The target is an endonuclease domain-containing protein from Hymenobacter.

Target sequence: MYTTDAKQWAKSSKEYARANRKDPTPAEKHLWQELRAHKLGVQFRRQHAIQQFIVDFVCLQAWLIIEVDGSIHDDVSQAEYDGGRTHDLQEAGFLVLRFTNEDVLHNTPQVLHTIIEHLKMLLPTY

Starting binder sequence: QRRRRYIKERDLERLIEESLASGGEAGGLAEFMRKLEEKIAENGEEDEEYDEEDEDVVYVSEEEAMVYYILAVREAKRRAR

In silico complex, binder last:
Amino acid sequence: MYTTDAKQWAKSSKEYARANRKDPTPAEKHLWQELRAHKLGVQFRRQHAIQQFIVDFVCLQAWLIIEVDGSIHDDVSQAEYDGGRTHDLQEAGFLVLRFTNEDVLHNTPQVLHTIIEHLKMLLPTY
Amino acid sequence: QRRRRYIKERDLERLIEESLASGGEAGGLAEFMRKLEEKIAENGEEDEEYDEEDEDVVYVSEEEAMVYYILAVREAKRRAR
Repeated sequence: MYTTDAKQWAKSSKEYARANRKDPTPAEKHLWQELRAHKLGVQFRRQHAIQQFIVDFVCLQAWLIIEVDGSIHDDVSQAEYDGGRTHDLQEAGFLVLRFTNEDVLHNTPQVLHTIIEHLKMLLPTY
Repeated sequence: QRRRRYIKERDLERLIEESLASGGEAGGLAEFMRKLEEKIAENGEEDEEYDEEDEDVVYVSEEEAMVYYILAVREAKRRAR
């Protein structure tokens, strides 16, 4: 009996996400309008907890995380945290796509094209 | 047809806990998915409107529930070390 705590794990991750969510950047707000409501044919969630991390966007069905650079540039230790963060998420089985604020705001069609091409690869019936 | 294939978050948490208490046998995922489908079927046919802006109500799709289960199993194994 190695865990009494599936309920506690799920609750703790959710409570952690709520306690640690930040206001979205303009780029994050912009991209969300294109991802929400199954607009790409799959469900995305935003500001979602995975392990100890809060990711900008995730399609759980595809095991796909999307990060927008502006969400992580707030302090000096962030570079070390980001390196370990990406490794841990990849070990959990997720593919991580990163886009710049500039691309999200000013080259949105290409950002969406890249996301769609990865969805095709990750979900063969897509 | 299958307009509301979902489970409420509380029901999913309970189902995952029950599955993990079974010891995670080789058929753990398959058994979890079978019980998940039974729970979804118990909800009946619902025409409830999805409201993604209602942050107080959390519905989880069948596909997402599978991912949550896999993550929960991995976390349980990690903590047991």

Every structure and every effect on binding described here is computed, so each is a plausible estimate that no experiment has checked.

Could E64M give the binder a tighter predicted hold on the target?

Result: No, the predicted hold is far looser. In the starting design, Glu64 on the binder's third helix forms a salt bridge with the target's Arg45 and rests against its Leu60. Methionine is similar in length but uncharged, and the mutant cannot be placed reliably on the target. Losing the charge pair is a likely cause. The starting design remains the baseline, the design to beat.

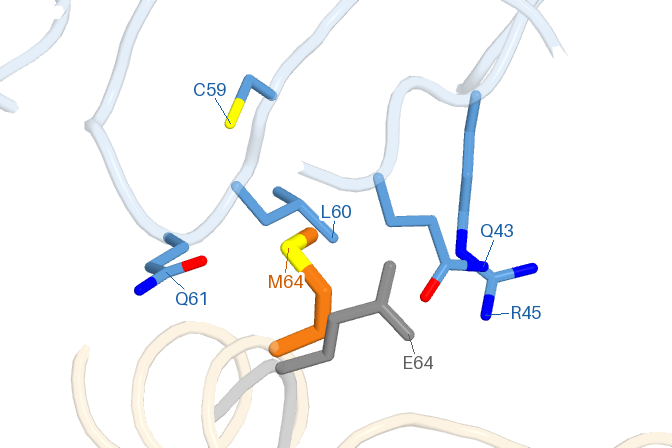
E64M laid onto the earlier pose, with the old side chain in gray, the new one in orange, and target residues including Arg45 and Leu60 in blue. Dashes in these pictures mark polar contacts in a single prediction; some don't hold up in repeat predictions, and the text doesn't count them.

Any predicted binding penalty from Y68E?

Result: None; it's a predicted bonus, and this mutant becomes the baseline. Binder Tyr68, one helical turn beyond Glu64, hydrogen-bonds to target His48 and lies against both His48 and Leu60. Glutamate keeps the hydrogen bond and the Leu60 contact, so the ring seems dispensable, and an acid may suit a surface bearing several basic residues. The binder also shifts: its Glu13 moves from target Ala10 to Lys14, and its Glu63 leaves target Gln61.

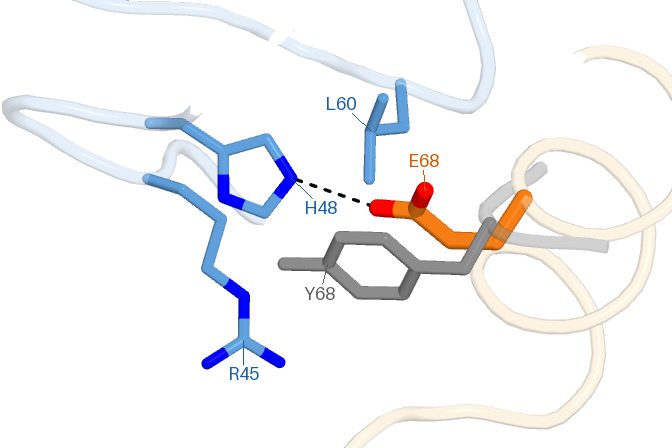
Y68E beside the target's Arg45, His48 and Leu60.

Is E68S + L71G expected to strengthen binding?

Result: No, predicted binding gets much weaker. In the baseline's third helix, Glu68 meets target His48 and Leu60, while Leu71 nestles against the target's aromatic Trp63 and Phe94. The mutant has no trustworthy bound arrangement. Serine may be too short to reach, and glycine both removes a hydrophobic side chain and tends to destabilize helices, but the two effects cannot be separated.

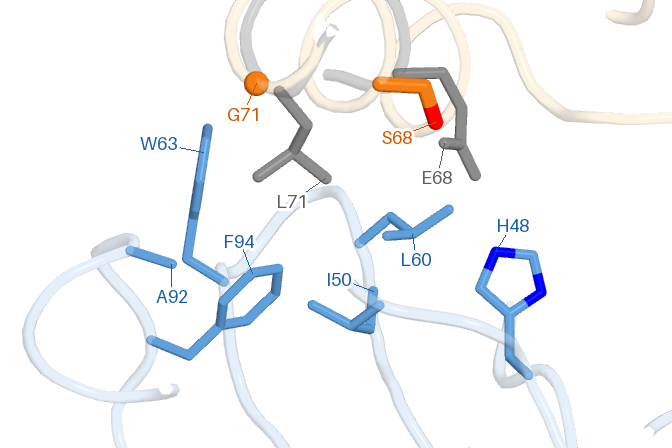
E68S + L71G laid onto the earlier pose, with target residues including His48, Leu60, Trp63 and Phe94.

Could E64D + E68R tighten the modelled hold?

Result: No, the modelled hold is far looser, with no dependable placement of the binder. The baseline's Glu64 and Glu68 pair with target Arg45 and His48, respectively. Aspartate shortens the first side chain, and arginine reverses the charge of the second near the target's positive Lys14 and Arg45. Either substitution could do the damage.

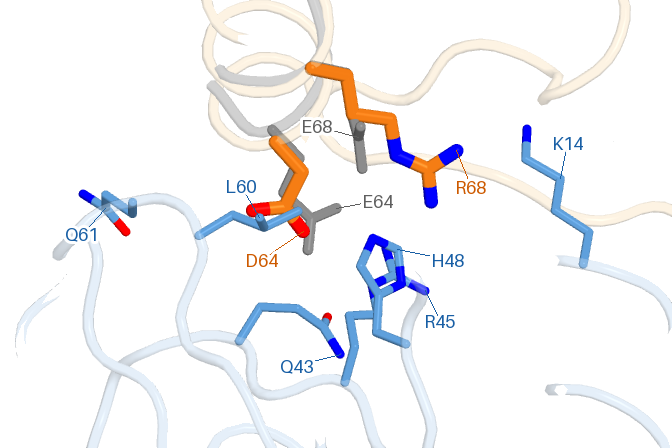
E64D + E68R laid onto the earlier pose, near the target's Lys14, Arg45, His48 and Leu60.

Does E49Q + E64Q carry any computed binding penalty?

Result: Yes, a penalty is predicted. Binder position 49 lies in a loop and makes no lasting contact in either form. At binder position 64, glutamine stays against target Leu60 and hydrogen-bonds to the side chain and backbone of target Gln43, but the salt bridge to Arg45 is gone. The binder shifts, and its Tyr59 loses a backbone hydrogen bond to that same arginine. The new neutral bonds apparently do not make up the loss, though E49Q may also contribute.

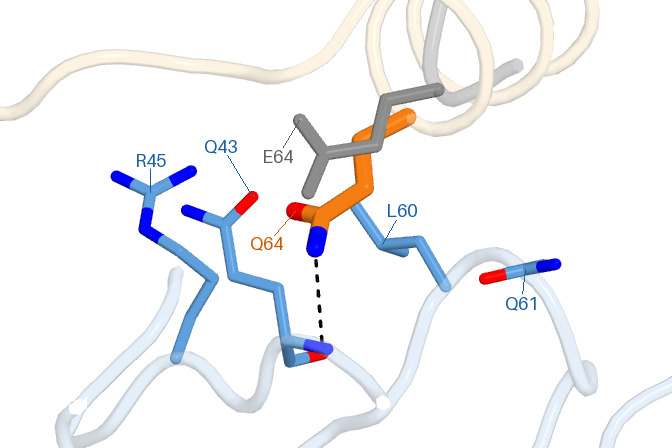
E64Q among the target's Gln43, Arg45, Leu60 and Gln61.

Does N43H + V67P strengthen predicted binding?

Result: No, predicted binding stays about the same, and neither substitution is kept. Position 43, in the binder's second helix, has no regular target partner before or after. In the third helix, proline touches target Leu60 and Trp63 as valine does. The pose shifts, bringing binder Glu63 against target Gln61 and easing binder Glu13 off target Lys14. Proline often disrupts helices, but here its compact hydrocarbon ring may be an adequate stand-in.

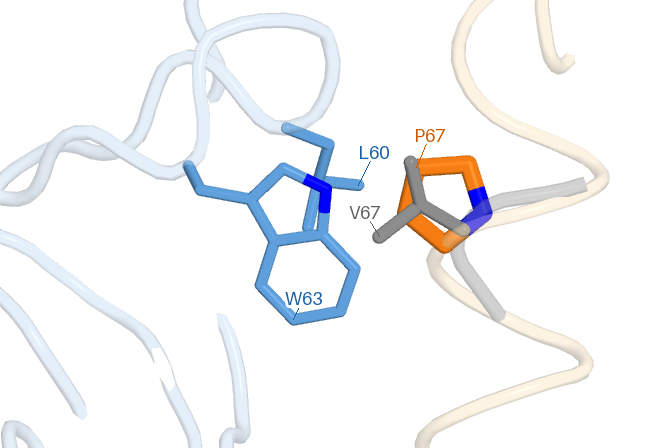
V67P next to the target's Leu60 and Trp63.

Might E49D give the binder a firmer computed grip?

Result: No, the computed grip stays similar, and the baseline stands. Neither acid at this binder loop position engages the target consistently, so shortening the side chain while keeping its charge has little to disturb.

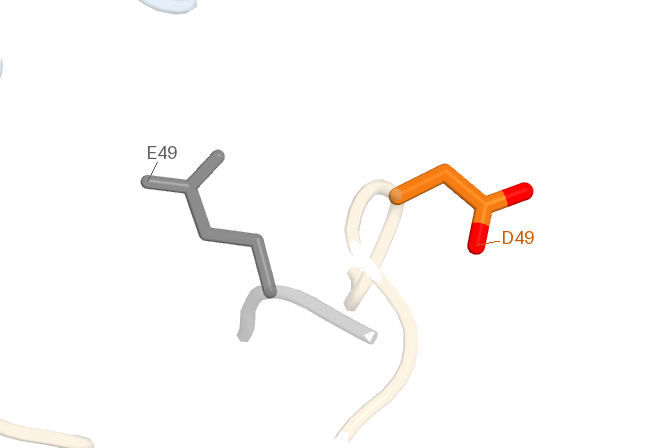
E49D, with the old binder laid onto the new pose and no target residue near enough to show.

Any expected cost to binding from E13D?

Result: None is predicted, and no bonus either, so Glu13 stays. From the binder's first helix, it leans on target Lys14 and forms a salt bridge with it. The shorter aspartate gives up the close packing but keeps the bridge, which suggests that the packing adds little.

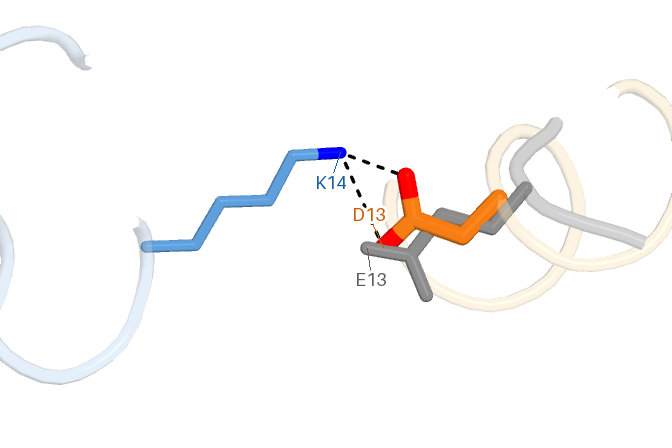
E13D facing the target's Lys14.

Does E53D + A76L strengthen the modelled binding?

Result: Yes, modelled binding is stronger, and both substitutions enter the baseline. The binder's loop residue Glu53 has no stable partner, whereas Asp53 hydrogen-bonds to target Trp32 and forms salt bridges with target Arg36 and Arg46. In the binder's third helix, Ala76 makes no lasting contact and Leu76 only grazes target Ala6. A better-placed negative charge is the likelier explanation, although neither substitution is tested alone.

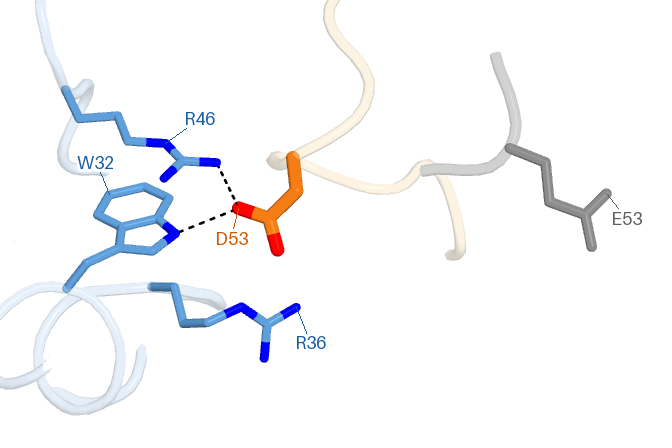
E53D with the target's Trp32, Arg36 and Arg46, the old binder laid onto the new pose.

Could E45I give a tighter hold in the prediction?

Result: Yes, a tighter predicted hold, making this mutant the baseline. Neither glutamate nor isoleucine at this binder loop position stays in touch with the target. Elsewhere, binder Tyr50 gains a hydrogen bond to target Gln43, while binder Asp53 loses its bridge to target Arg46. The loop may settle differently, but the contacts do not clearly explain the gain.

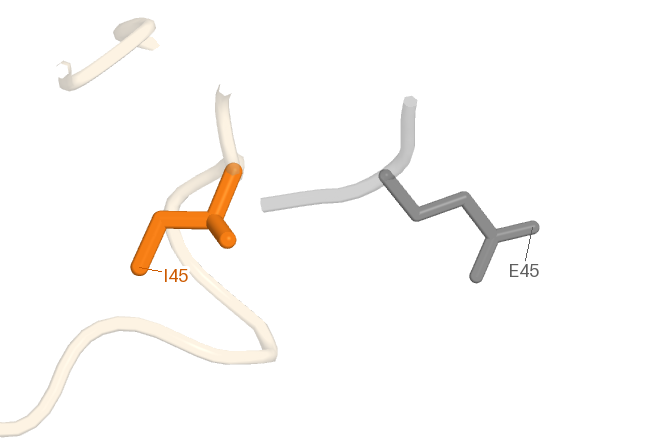
E45I, with the old binder laid onto the new pose and no target residue within drawing range.

Any modelled binding penalty from E64Y?

Result: Yes, a large predicted penalty. The baseline's Glu64 fits against target Gln43 and Leu60 while bridging to Arg45. With tyrosine, no convincing complex emerges. The missing negative charge is a probable reason, and the bulky ring may add to the trouble.

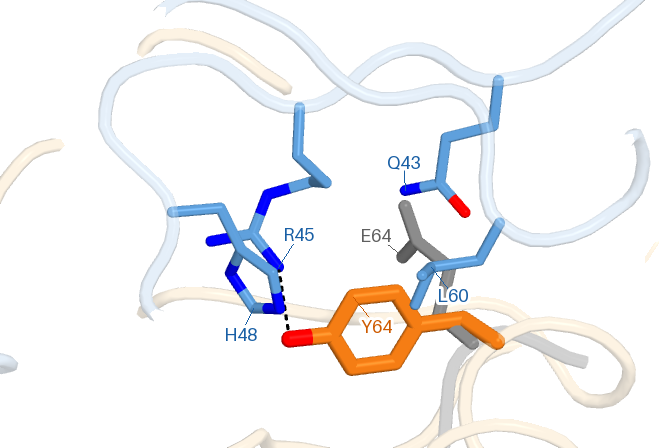
E64Y near the target's Gln43, Arg45, His48 and Leu60.

Is E52W predicted to strengthen binding to the target?

Result: No, predicted binding gets far weaker. Glu52, in the binder's acidic loop, lies against target Trp32 and Arg36 and hydrogen-bonds to the target's Gln43 and Ala37 backbone. Tryptophan merely brushes Gln43. As the binder moves, its Asp53 loses the bridge to target Arg36 and its Leu20 leaves target Ala6. This site seems to need a slim hydrogen-bond acceptor, a role that an indole ring cannot fill.

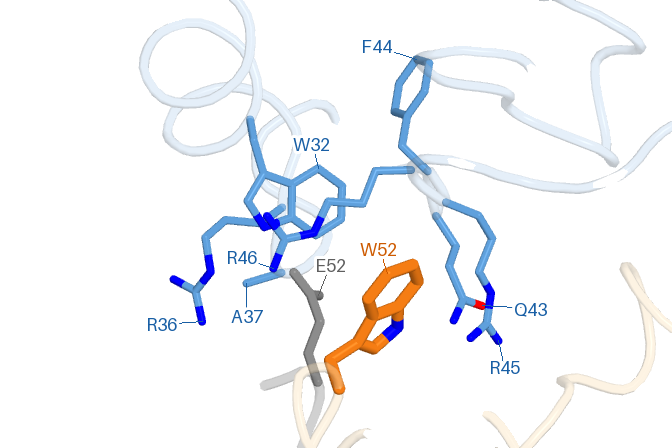
E52W among target residues including Trp32, Arg36, Ala37 and Gln43.

Could V60T tighten the binder's computed hold?

Result: No, the computed hold is much looser. Val60, on the binder's second strand, only skims target Arg45, and threonine makes no persistent contact. Yet the pose changes: binder Tyr50 loses its hydrogen bonds to target Gln43 and Arg45, and binder Arg10 comes near the like-charged target Arg18. Threonine is shaped like valine but polar, so hydrophobic character here may help position the binder's other contact residues.

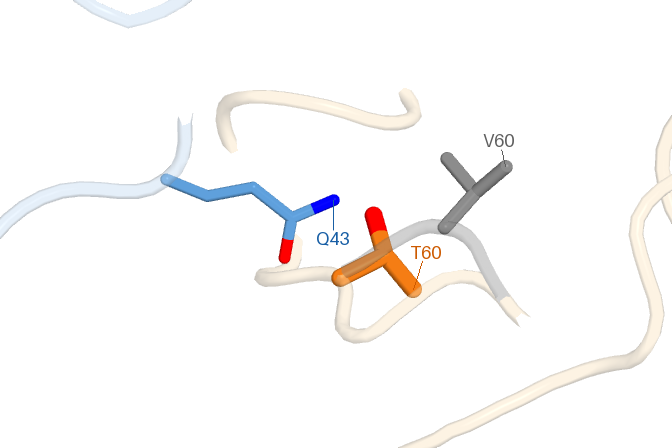
V60T and the target's Gln43, with the old binder laid onto the new pose.

Is any binding penalty expected from E64N?

Result: Yes, a heavy one is expected. Asparagine still touches target Leu60, and it hydrogen-bonds to the target's Gln43 side chain and the backbones of Gln43 and Gln61. However, target Arg45 loses its bridge to binder position 64 and its hydrogen bonds with binder Tyr50 and Tyr59. Binder Glu9 pairs with that arginine instead and binder Tyr6 engages target His38, but these new contacts apparently cannot replace the original network.

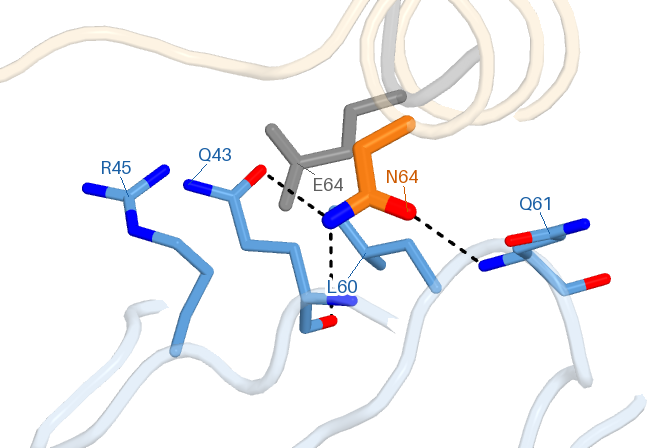
E64N with the target's Gln43, Arg45, Leu60 and Gln61.

Does A21G + E64D strengthen computed binding?

Result: No, computed binding is much weaker. Position 21, in the binder's first helix, has no steady partner either way. Binder Asp64 keeps the charge and the contact with target Leu60, yet makes no bridge to target Arg45, which also loses its bond to binder Tyr50. New contacts from binder Asp53 to target Trp32 and Arg46, and from binder Arg74 to target Trp63, do not compensate. Aspartate is probably too short, though glycine could also loosen its helix.

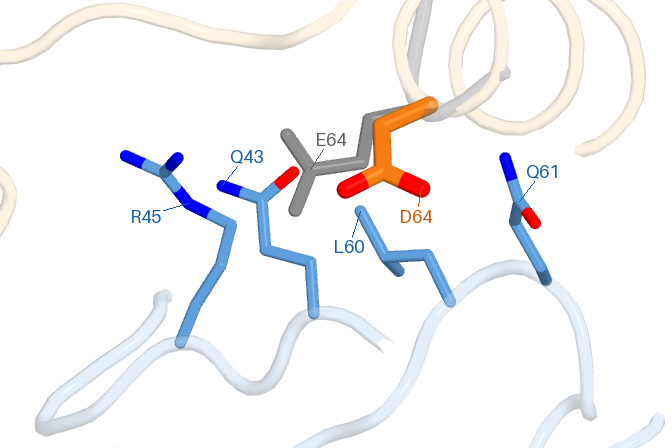
E64D beside the target's Gln43, Arg45, Leu60 and Gln61.

Might E64A give a tighter predicted hold?

Result: No, the predicted hold is far looser. Of the glutamate's target contacts, alanine retains only Leu60. As with asparagine, binder Tyr50 and Tyr59 let go of target Arg45, while binder Glu9 picks it up and binder Tyr6 meets target His38. Binder Glu17 also leaves target Lys7. Since such a small residue fares so poorly, crowding alone is unlikely to explain this position's sensitivity.

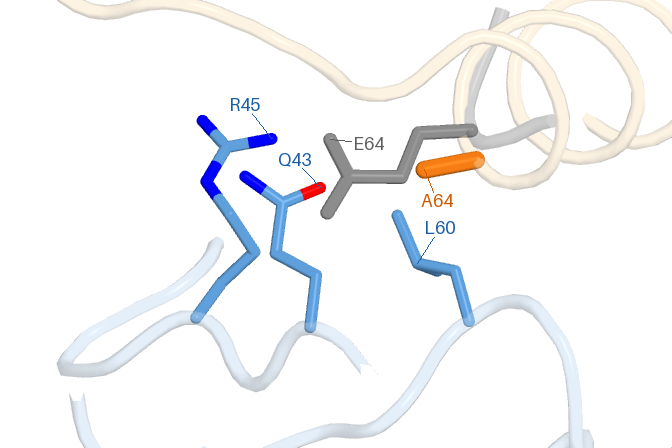
E64A next to the target's Gln43, Arg45 and Leu60.

Any computed cost to binding from L20V + E64D?

Result: Yes, the computed cost is large. In the binder's first helix, valine loses the contact that Leu20 makes with target Ala6. Binder Asp64 again touches target Leu60 without bridging to Arg45, and binder Tyr50 again loses that arginine, while binder Arg74 settles against target Trp63. The repeated pattern points to E64D, although it never appears alone.

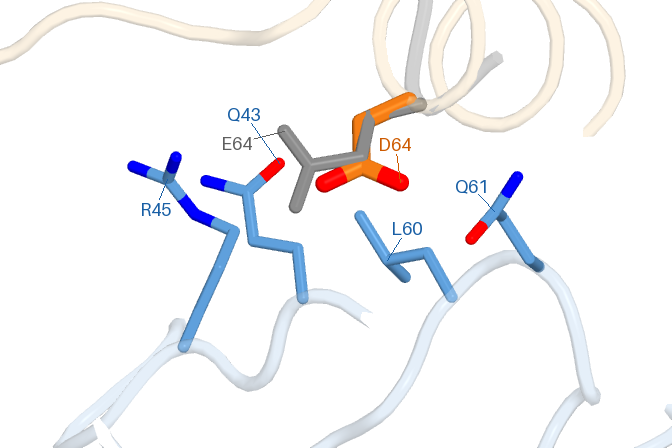
The E64D substitution of this mutant, with the target's Gln43, Arg45, Leu60 and Gln61.

Does A21Q + G23Y strengthen binding in the prediction?

Result: No, predicted binding stays about the same, and the baseline is unchanged. Both binder positions acquire partners they previously lacked: Gln21 in the first helix makes a backbone hydrogen bond to target Lys7, and Tyr23 in the following loop rests on target Tyr2. Binder Arg74 also reaches target Trp63. Meanwhile, binder Glu17 and Leu20 come away from target Lys7 and Ala6, so gains and losses plausibly cancel.

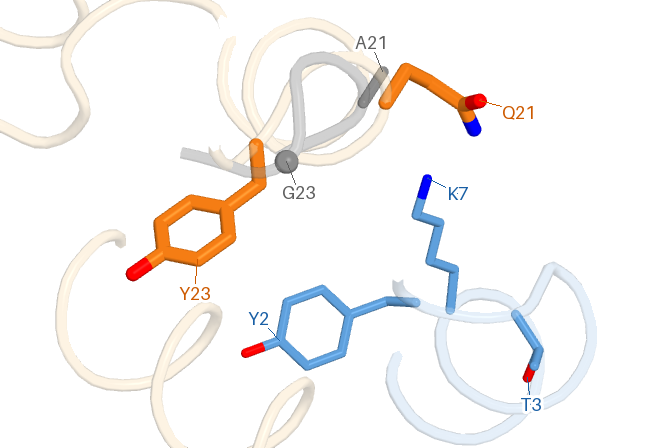
A21Q + G23Y near the target's Tyr2, Thr3 and Lys7.

Could L20F give the binder a firmer modelled grip?

Result: No, the modelled grip is much looser. Binder Leu20 touches target Ala6, whereas phenylalanine lies against target Tyr2. The binder shifts, its Tyr50 loses the hydrogen bonds to target Gln43 and Arg45, and its Asp53 loses the bridge to target Arg36. Accommodating the larger ring may pull the acidic loop out of alignment.

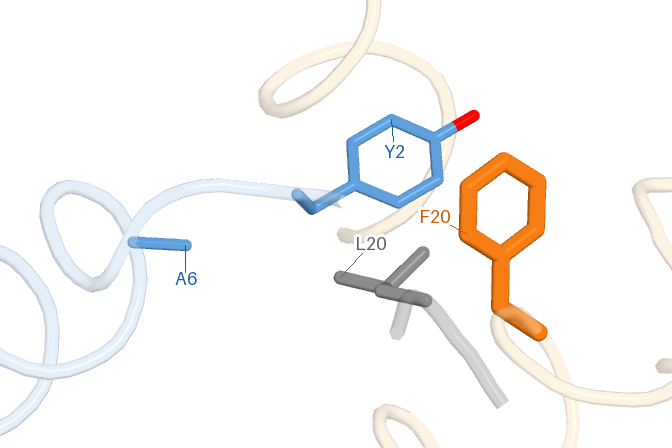
L20F with the target's Tyr2 and Ala6.

The best design overall carries E45I + E53D + Y68E + A76L. It is predicted to bind far better than the starting design, and its interface is modelled with confidence.

Final binder sequence: QRRRRYIKERDLERLIEESLASGGEAGGLAEFMRKLEEKIAENGIEDEEYDEDDEDVVYVSEEEAMVEYILAVRELKRRAR

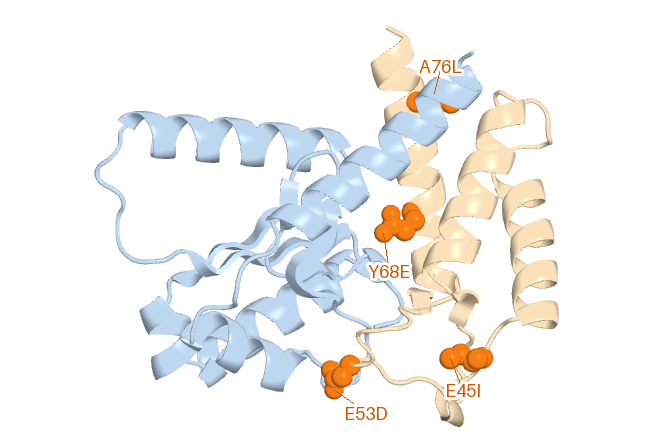
The final complex, with the target in pale blue, the binder in pale orange, and the side chains that differ from the start as orange spheres.

So what does this target want from a binder? Above all, the predictions favor glutamate at binder position 64, which seems to combine the charge and reach needed for target Arg45. Every mutant that replaces it fares worse. Binder Tyr50 and the Tyr59 backbone hold the same arginine, and loss of the Tyr50 bond repeatedly accompanies large predicted penalties.

Around that center, the predictions favor more acids on the binder: Glu68 for target His48 and Lys14, Glu52 for the target site formed by Trp32, Arg36, Ala37 and Gln43, and probably Asp53 for target Arg36. The target's hydrophobic patch of Leu60, Trp63 and Phe94 is covered by the binder's nonpolar Val67, Ile70 and Leu71, though none is tested alone. Binder Leu20, Ile45 and Val60 are also favored, perhaps because they help set the pose.

The predictions argue against shortening or neutralizing binder Glu64, placing bulky rings at binder positions 20 or 52, making position 60 polar, or trimming positions 68 and 71 together. Added contacts elsewhere bring no predicted benefit when the network around target Arg45 is given up for them.